Engineer: The target is the Trm112p-like protein from Sar: MRLLTHNLLMCNRKQCTGGFPLRIVLDTDIDKDAQSVEESEFRPEFIQHLLPKLDWEALYKTAQELNLSPGVPPSYSEEDKKDENFLRAVHDVVMDVHILEGKLVCPNCNREYPVSKGIPNMLLTNDEV

The starting minibinder is: NEYYFFVGQLPPERLPLALDVYADLDRPELKRAAEEALEKDGGRYSEEKRQIIRDLIEKIDRQ

Predicted structure:
Amino acid sequence: MRLLTHNLLMCNRKQCTGGFPLRIVLDTDIDKDAQSVEESEFRPEFIQHLLPKLDWEALYKTAQELNLSPGVPPSYSEEDKKDENFLRAVHDVVMDVHILEGKLVCPNCNREYPVSKGIPNMLLTNDEV
Amino acid sequence: NEYYFFVGQLPPERLPLALDVYADLDRPELKRAAEEALEKDGGRYSEEKRQIIRDLIEKIDRQ
Repeated sequence: MRLLTHNLLMCNRKQCTGGFPLRIVLDTDIDKDAQSVEESEFRPEFIQHLLPKLDWEALYKTAQELNLSPGVPPSYSEEDKKDENFLRAVHDVVMDVHILEGKLVCPNCNREYPVSKGIPNMLLTNDEV
Repeated sequence: NEYYFFVGQLPPERLPLALDVYADLDRPELKRAAEEALEKDGGRYSEEKRQIIRDLIEKIDRQ
């Protein structure tokens, strides 16, 4: 799961209002990293158009929790949107950082959504619908 | 493929934004994922969610 995708996910339970951002809990029982970097093509125009679509506060908090803070400042300016170094730093975090094994936890209702092999499972059970 | 899981599992209030983001990323892959999500998991979705996904596919086909 890219961090871009994480910024778009929220709690799926009907009774939960605004369960966002979901807290990332990495699986510590794995010998392999539960988080990886997978390089992808840098597209500066895509990153520029993406910036206003991101919840920046949620991305900043998530990046701090994952020790990625140098790439994601607490805020950015109109000048930063034109800075290729800033756009590359954003790309390296949102596009190239992947969560592979763990869970996403709703901050409001504590519902846990597993992440396995880089794929989140946001589907509810029959008891929850 | 990760796209079809994400398209199918987002709530209706987030789905339009996510589809807009992923259409800018890889439009052909998003279409394929959206079609696969409706085929495999469409019975689990609300009609609102299914309509949002169908509208995306039509939008891509017009481009």

Analyst: Every structure and binding outcome here comes from computation, not measurement.

Engineer: What happens when the first trial changes binder alanine 18 to valine?

Analyst: Predicted binding is improved. In helix 2, Ala18 only grazes target Leu8, whereas valine rests against it, probably filling spare room beside this hydrophobic residue. The variant becomes the parent sequence, on which the next change is made.

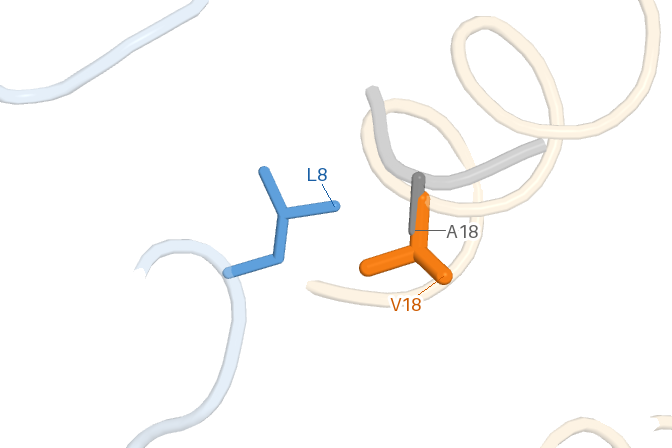
Alanine 18 to valine beside target Leu8, with the old side chain gray, the new one orange and target residues blue. Only one of the repeated predictions is pictured each time, with dashes for its possible hydrogen bonds; the discussion ignores those that don't recur across predictions.

Engineer: And leucine 25 to tyrosine, in the same helix?

Analyst: The calculation favors it, so it is kept. Both residues contact target Phe46 and Met95 and hydrogen-bond through their backbone to target Arg43. Tyrosine also lies against Arg43, suggesting that its ring covers this patch better.

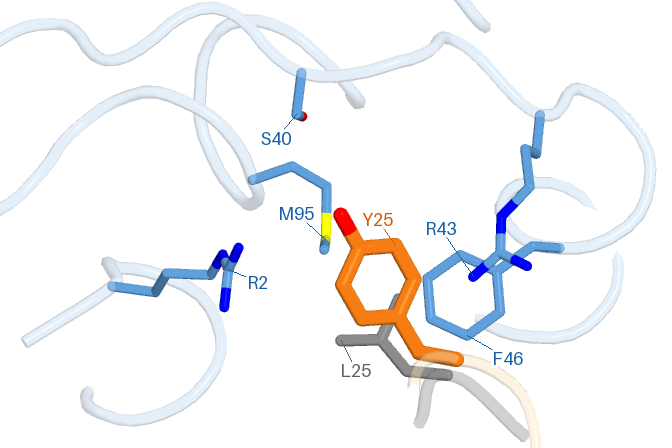
Leucine 25 to tyrosine, with target Arg43, Phe46 and Met95.

Engineer: What about phenylalanine 6 to leucine together with arginine 14 to leucine?

Analyst: The modelled interaction gets stronger, and both carry forward. In helix 1, Phe6 only brushes target Thr5, while Leu6 meets target Pro120. In helix 2, position 14 trades contact with target Met10 and a hydrogen bond to the target's Leu8 backbone for nonpolar contact with its Met122. Either change could be responsible.

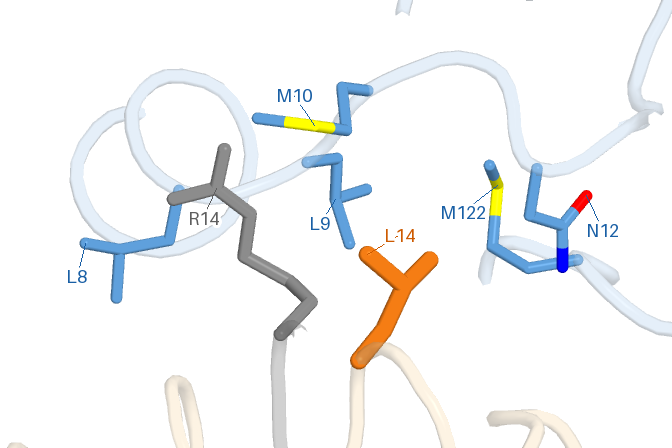
Arginine 14 to leucine, with target Leu8, Met10 and Met122.

Engineer: How does leucine 6 to phenylalanine fare with tyrosine 25 to phenylalanine?

Analyst: Predicted binding is reduced, so the parent sequence stays. Position 6 shifts from target Pro120 to Thr5. Without its hydroxyl, position 25 loses the hydrogen bonds that Tyr25 now makes to target Ser40 and the Glu41 backbone, and it stops packing against target Arg43. The two effects cannot be separated.

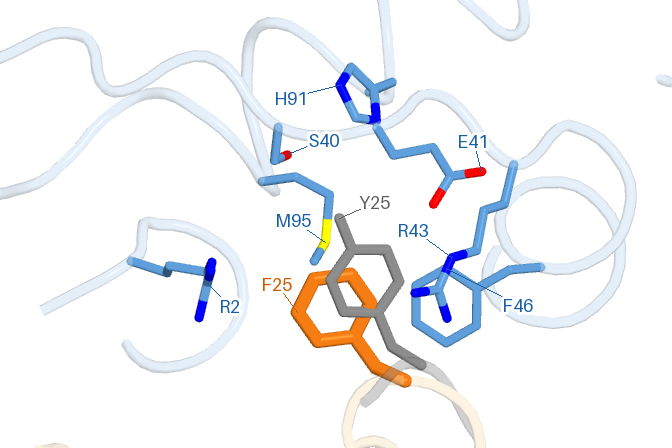
Tyrosine 25 to phenylalanine, with target Ser40, Glu41, Arg43 and Phe46.

Engineer: What does valine 18 to threonine do?

Analyst: It is strongly disfavored by the calculation. Threonine has a similar shape and still touches target Leu8, so the likely cost is a hydroxyl against a hydrophobic surface. Binder Leu6 and Gln9 also lose contacts.

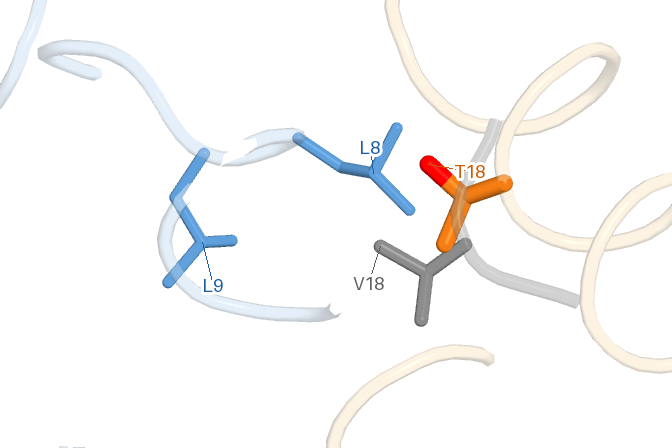
Valine 18 to threonine, with target Leu8 and Leu9.

Engineer: And aspartate 24 to glutamate with proline 28 to leucine?

Analyst: Predicted binding is improved, and both join the parent sequence. In helix 2, Glu24 retains aspartate's salt bridge to target Lys53 and contact with Phe46. It also touches and hydrogen-bonds to target His49, plausibly through its longer reach. Position 28, in helix 3, has no lasting target contact either way, but an indirect contribution remains possible.

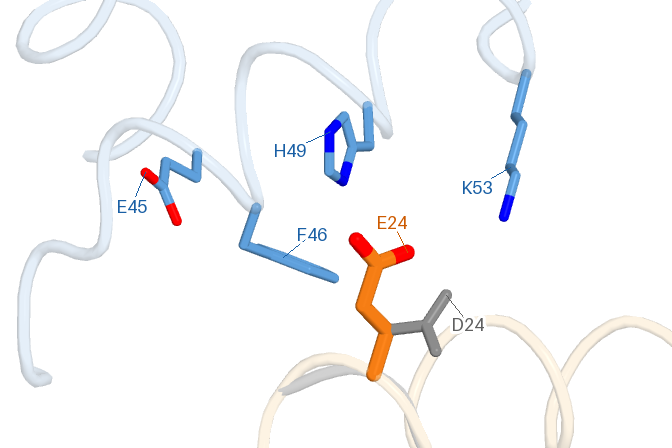
Aspartate 24 to glutamate, with target Phe46, His49 and Lys53.

Engineer: What comes of leucine 6 to arginine plus leucine 17 to tyrosine?

Analyst: The modelled interaction gets much weaker, and the binder sits differently. Position 6 leaves target Pro120 for a site around Asn7, Leu8 and Asp55. Position 17, in helix 2, leaves target Leu8 for Arg2, Leu4, Phe46 and Met95. A charge may suit the proline surface poorly, though either change could drive the rearrangement.

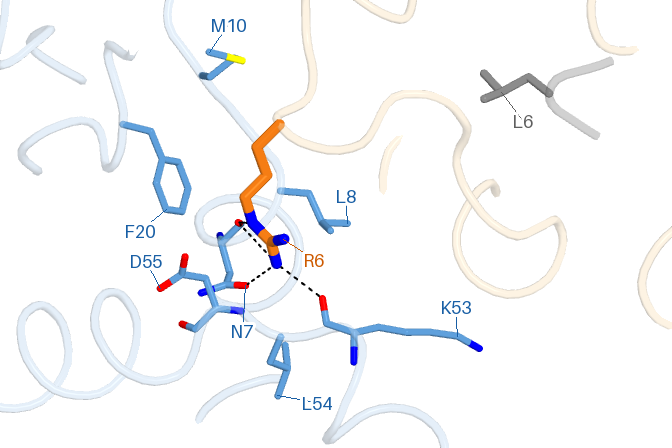
Leucine 6 to arginine, with the old binder laid onto the new pose near target Asn7, Leu8, Lys53 and Asp55.

Engineer: Suppose the change is tyrosine 25 to leucine?

Analyst: Predicted binding is greatly reduced. Leucine still reaches target Phe46 and Met95 but gives up the packing against Arg43 and the hydrogen bond to the Glu41 backbone. This supports a role for tyrosine's combination of ring and hydroxyl.

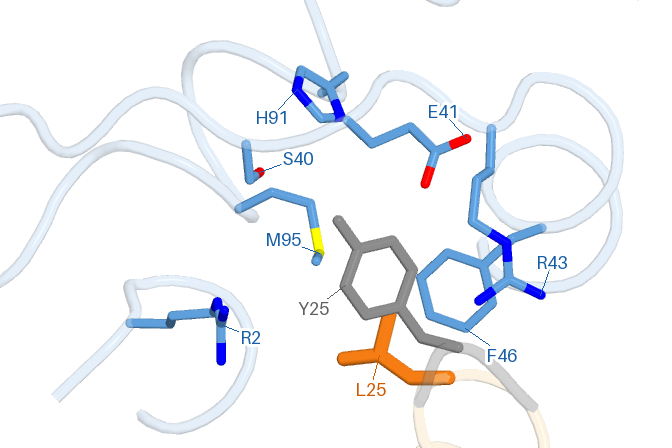
Tyrosine 25 to leucine, with target Glu41, Arg43, Phe46 and Met95.

Engineer: What about phenylalanine 5 to tyrosine, in helix 1?

Analyst: Predicted binding is essentially unchanged, and Phe5 stays. Either ring lies against target Ile119, and the hydroxyl gains no partner.

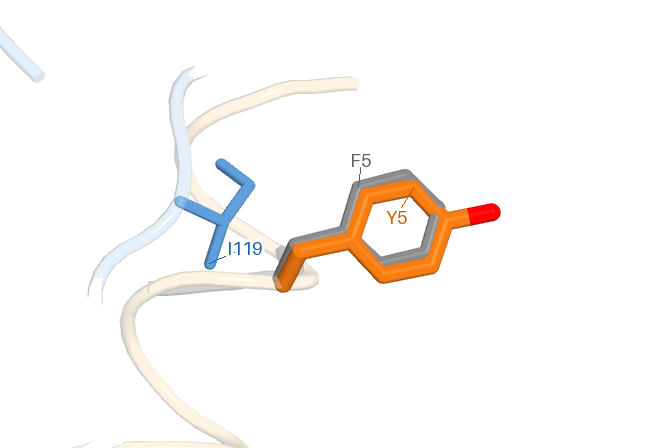
Phenylalanine 5 to tyrosine beside target Ile119.

Engineer: And phenylalanine 5 to leucine?

Analyst: The calculation has no real preference, so the parent sequence stands. Leucine also contacts target Ile119, which suggests that this contact needs no aromatic ring.

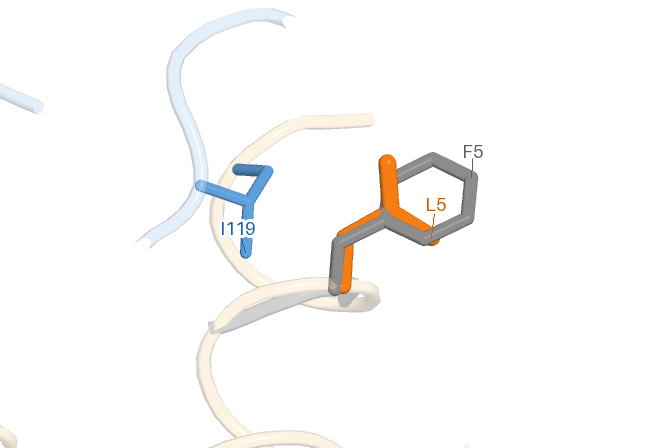
Phenylalanine 5 to leucine beside target Ile119.

Engineer: How does leucine 6 to glutamine fare?

Analyst: The calculation strongly disfavors it. Leu6 sits against target Pro120, but with glutamine the binder cannot be placed reliably. A polar amide is presumably a poor match for proline's nonpolar ring.

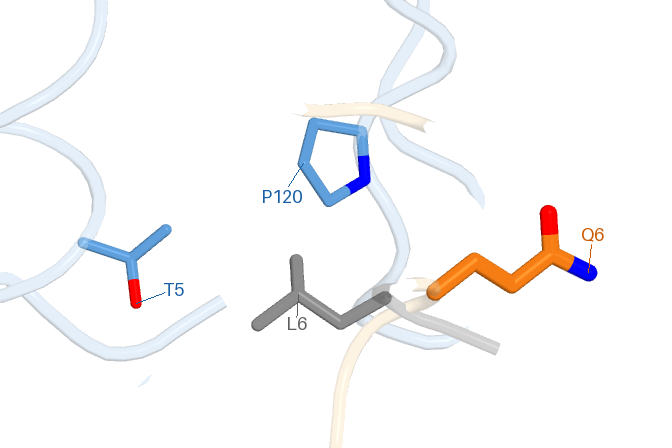
Leucine 6 to glutamine, with target Thr5 and Pro120.

Engineer: What does tyrosine 3 to glutamine do in that helix?

Analyst: The modelled interaction gets far weaker. Both side chains only skim target Arg2, so their direct contacts do not explain it. Farther away, binder Glu24 stops packing against target His49, possibly reflecting an indirect effect.

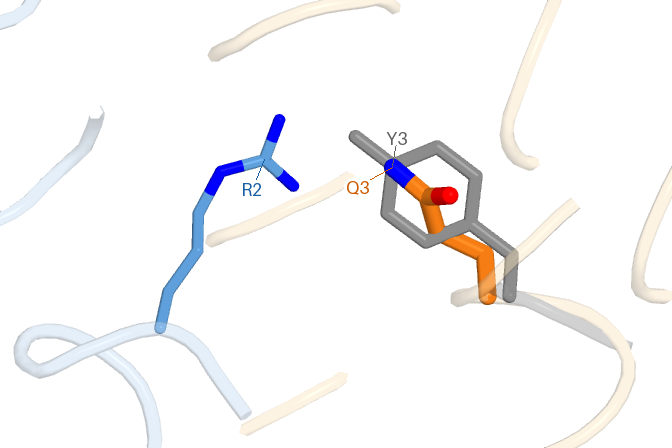
Tyrosine 3 to glutamine beside target Arg2.

Engineer: And tyrosine 3 to glutamine combined with phenylalanine 5 to methionine?

Analyst: Again, predicted binding is greatly reduced. Met5 preserves the contact with target Ile119, while position 3 loses even its faint touch on target Arg2. Since Gln3 alone is strongly disfavored, it is the likelier cause.

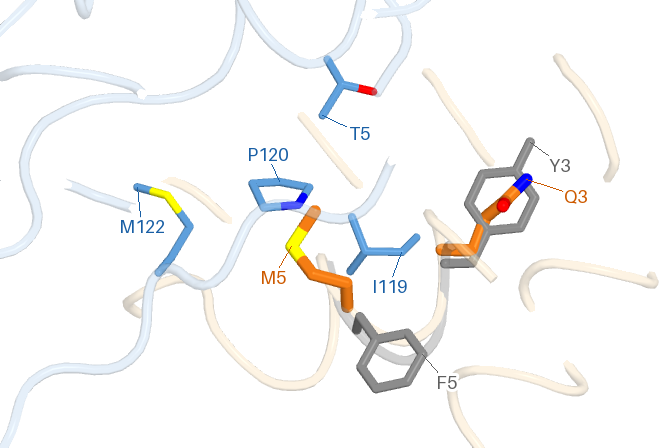
Phenylalanine 5 to methionine and tyrosine 3 to glutamine, with the old binder laid onto the new pose near target Thr5, Ile119 and Pro120.

Engineer: What happens with valine 18 to phenylalanine and valine 21 to tyrosine?

Analyst: The pair is heavily disfavored by the calculation. Both helix 2 valines contact target Leu8, and Val21 also meets target Leu4. The variant has no dependable bound arrangement. The rings may be too bulky here, though neither is tested alone.

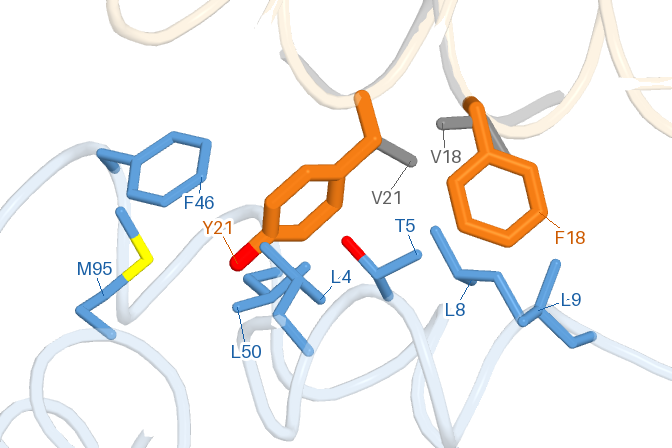
Valine 18 to phenylalanine and valine 21 to tyrosine, laid onto the earlier design's pose near target Leu4, Leu8 and Phe46.

Engineer: What about leucine 10 to tyrosine, in the loop after helix 1?

Analyst: Predicted binding is sharply reduced. Leu10 contacts target Met122, whereas tyrosine lies against target Leu8 and Leu9 and hydrogen-bonds to their backbones and that of Thr5. Binder Leu6 also loses target Pro120. The new bonds apparently fail to repay the lost packing.

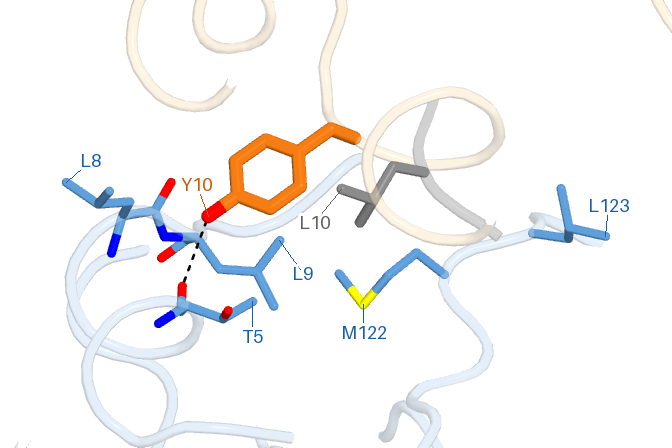
Leucine 10 to tyrosine, with target Thr5, Leu8, Leu9 and Met122.

Engineer: And glutamine 9 to methionine, in helix 1?

Analyst: The modelled interaction is about as strong as before, and Gln9 stays. Methionine retains the contacts with target Ile119 and Asn121 and the backbone-to-backbone hydrogen bond with Met122. Glutamine's hydrogen bond to target Asn121 disappears, so it seems dispensable.

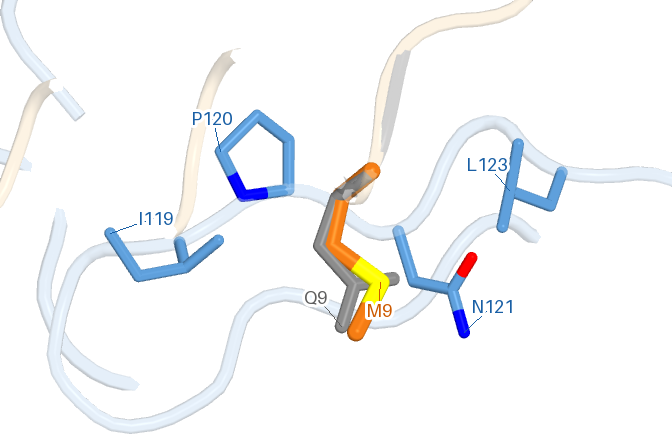
Glutamine 9 to methionine, with target Ile119 and Asn121.

Engineer: How does leucine 14 to tyrosine fare?

Analyst: It makes the modelled interaction much weaker. Tyrosine keeps leucine's contact with target Met122 and adds Leu9, Met10 and Asn12, including a hydrogen bond to the Met10 backbone. These gains leave the result unexplained, and show that more contacts need not mean stronger predicted binding.

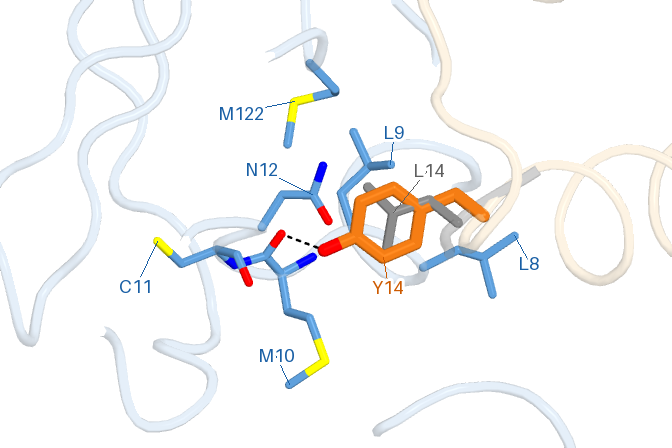
Leucine 14 to tyrosine, with target Leu9, Met10, Asn12 and Met122.

Engineer: What comes of glutamate 2 to phenylalanine with proline 11 to aspartate?

Analyst: Predicted binding is greatly reduced. Glu2, in helix 1, only grazes target Met1, Arg2, His98 and Ile119, while the binder's loop residue Pro11 rests against target Met122 and Leu123. The variant cannot be positioned with confidence. Losing proline's rigidity and nonpolar surface may matter, but Phe2 could also contribute.

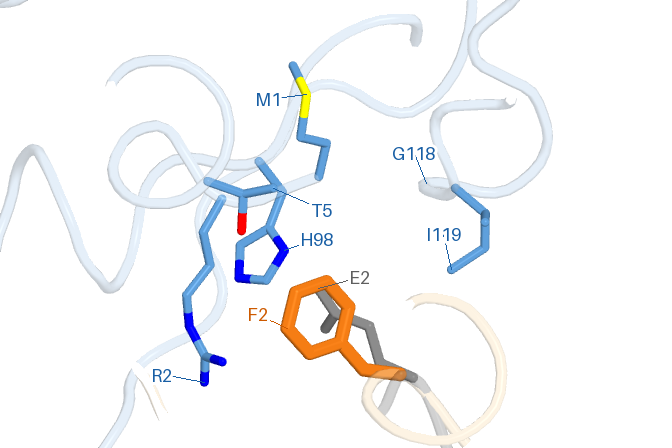
Glutamate 2 to phenylalanine, laid onto the earlier design's pose near target Met1, Arg2, His98 and Ile119.

Engineer: Which design is best overall?

Analyst: The parent sequence carrying Leu6, Leu14, Val18, Glu24, Tyr25 and Leu28. Its predicted binding is greatly improved over the start, and its interface is modelled with confidence: NEYYFLVGQLPPELLPLVLDVYAEYDRLELKRAAEEALEKDGGRYSEEKRQIIRDLIEKIDRQ

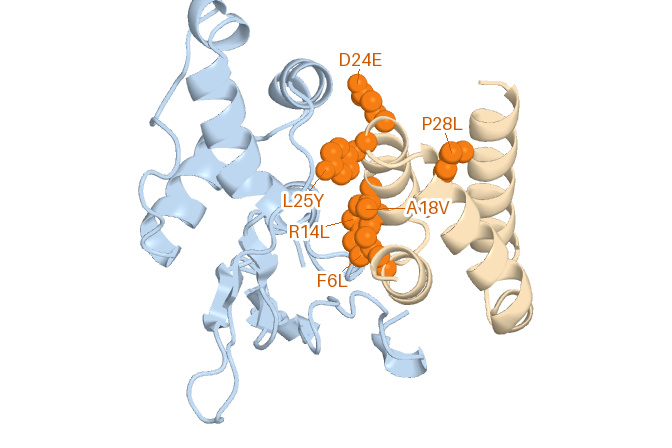
The final complex, with the target pale blue, the binder pale orange and side chains that differ from the start as orange spheres.

Engineer: What does this target want from a binder?

Analyst: The predictions favor covering three patches. The target's loop from Ile119 to Leu123 takes nonpolar side chains from binder Leu6, Leu10, Pro11 and Leu14, plus a backbone hydrogen bond from position 9. Glutamine or methionine serves there, and binder position 5 accepts phenylalanine, tyrosine or leucine.

Around target Leu4 and Leu8, they favor aliphatic side chains, supplied by binder Leu17, Val18 and Val21, while binder Tyr22 hydrogen-bonds to target Thr5. Around target Phe46, they favor binder Tyr25, whose hydroxyl reaches the target's Glu41 backbone, alongside an acidic Glu24 facing target His49 and Lys53.

The predictions argue against glutamine at binder positions 3 and 6, threonine at 18, tyrosine at 10 and 14, and leucine at 25. They also disfavor large rings at 18 and 21 together, where the preferred design meets the target with two compact valines.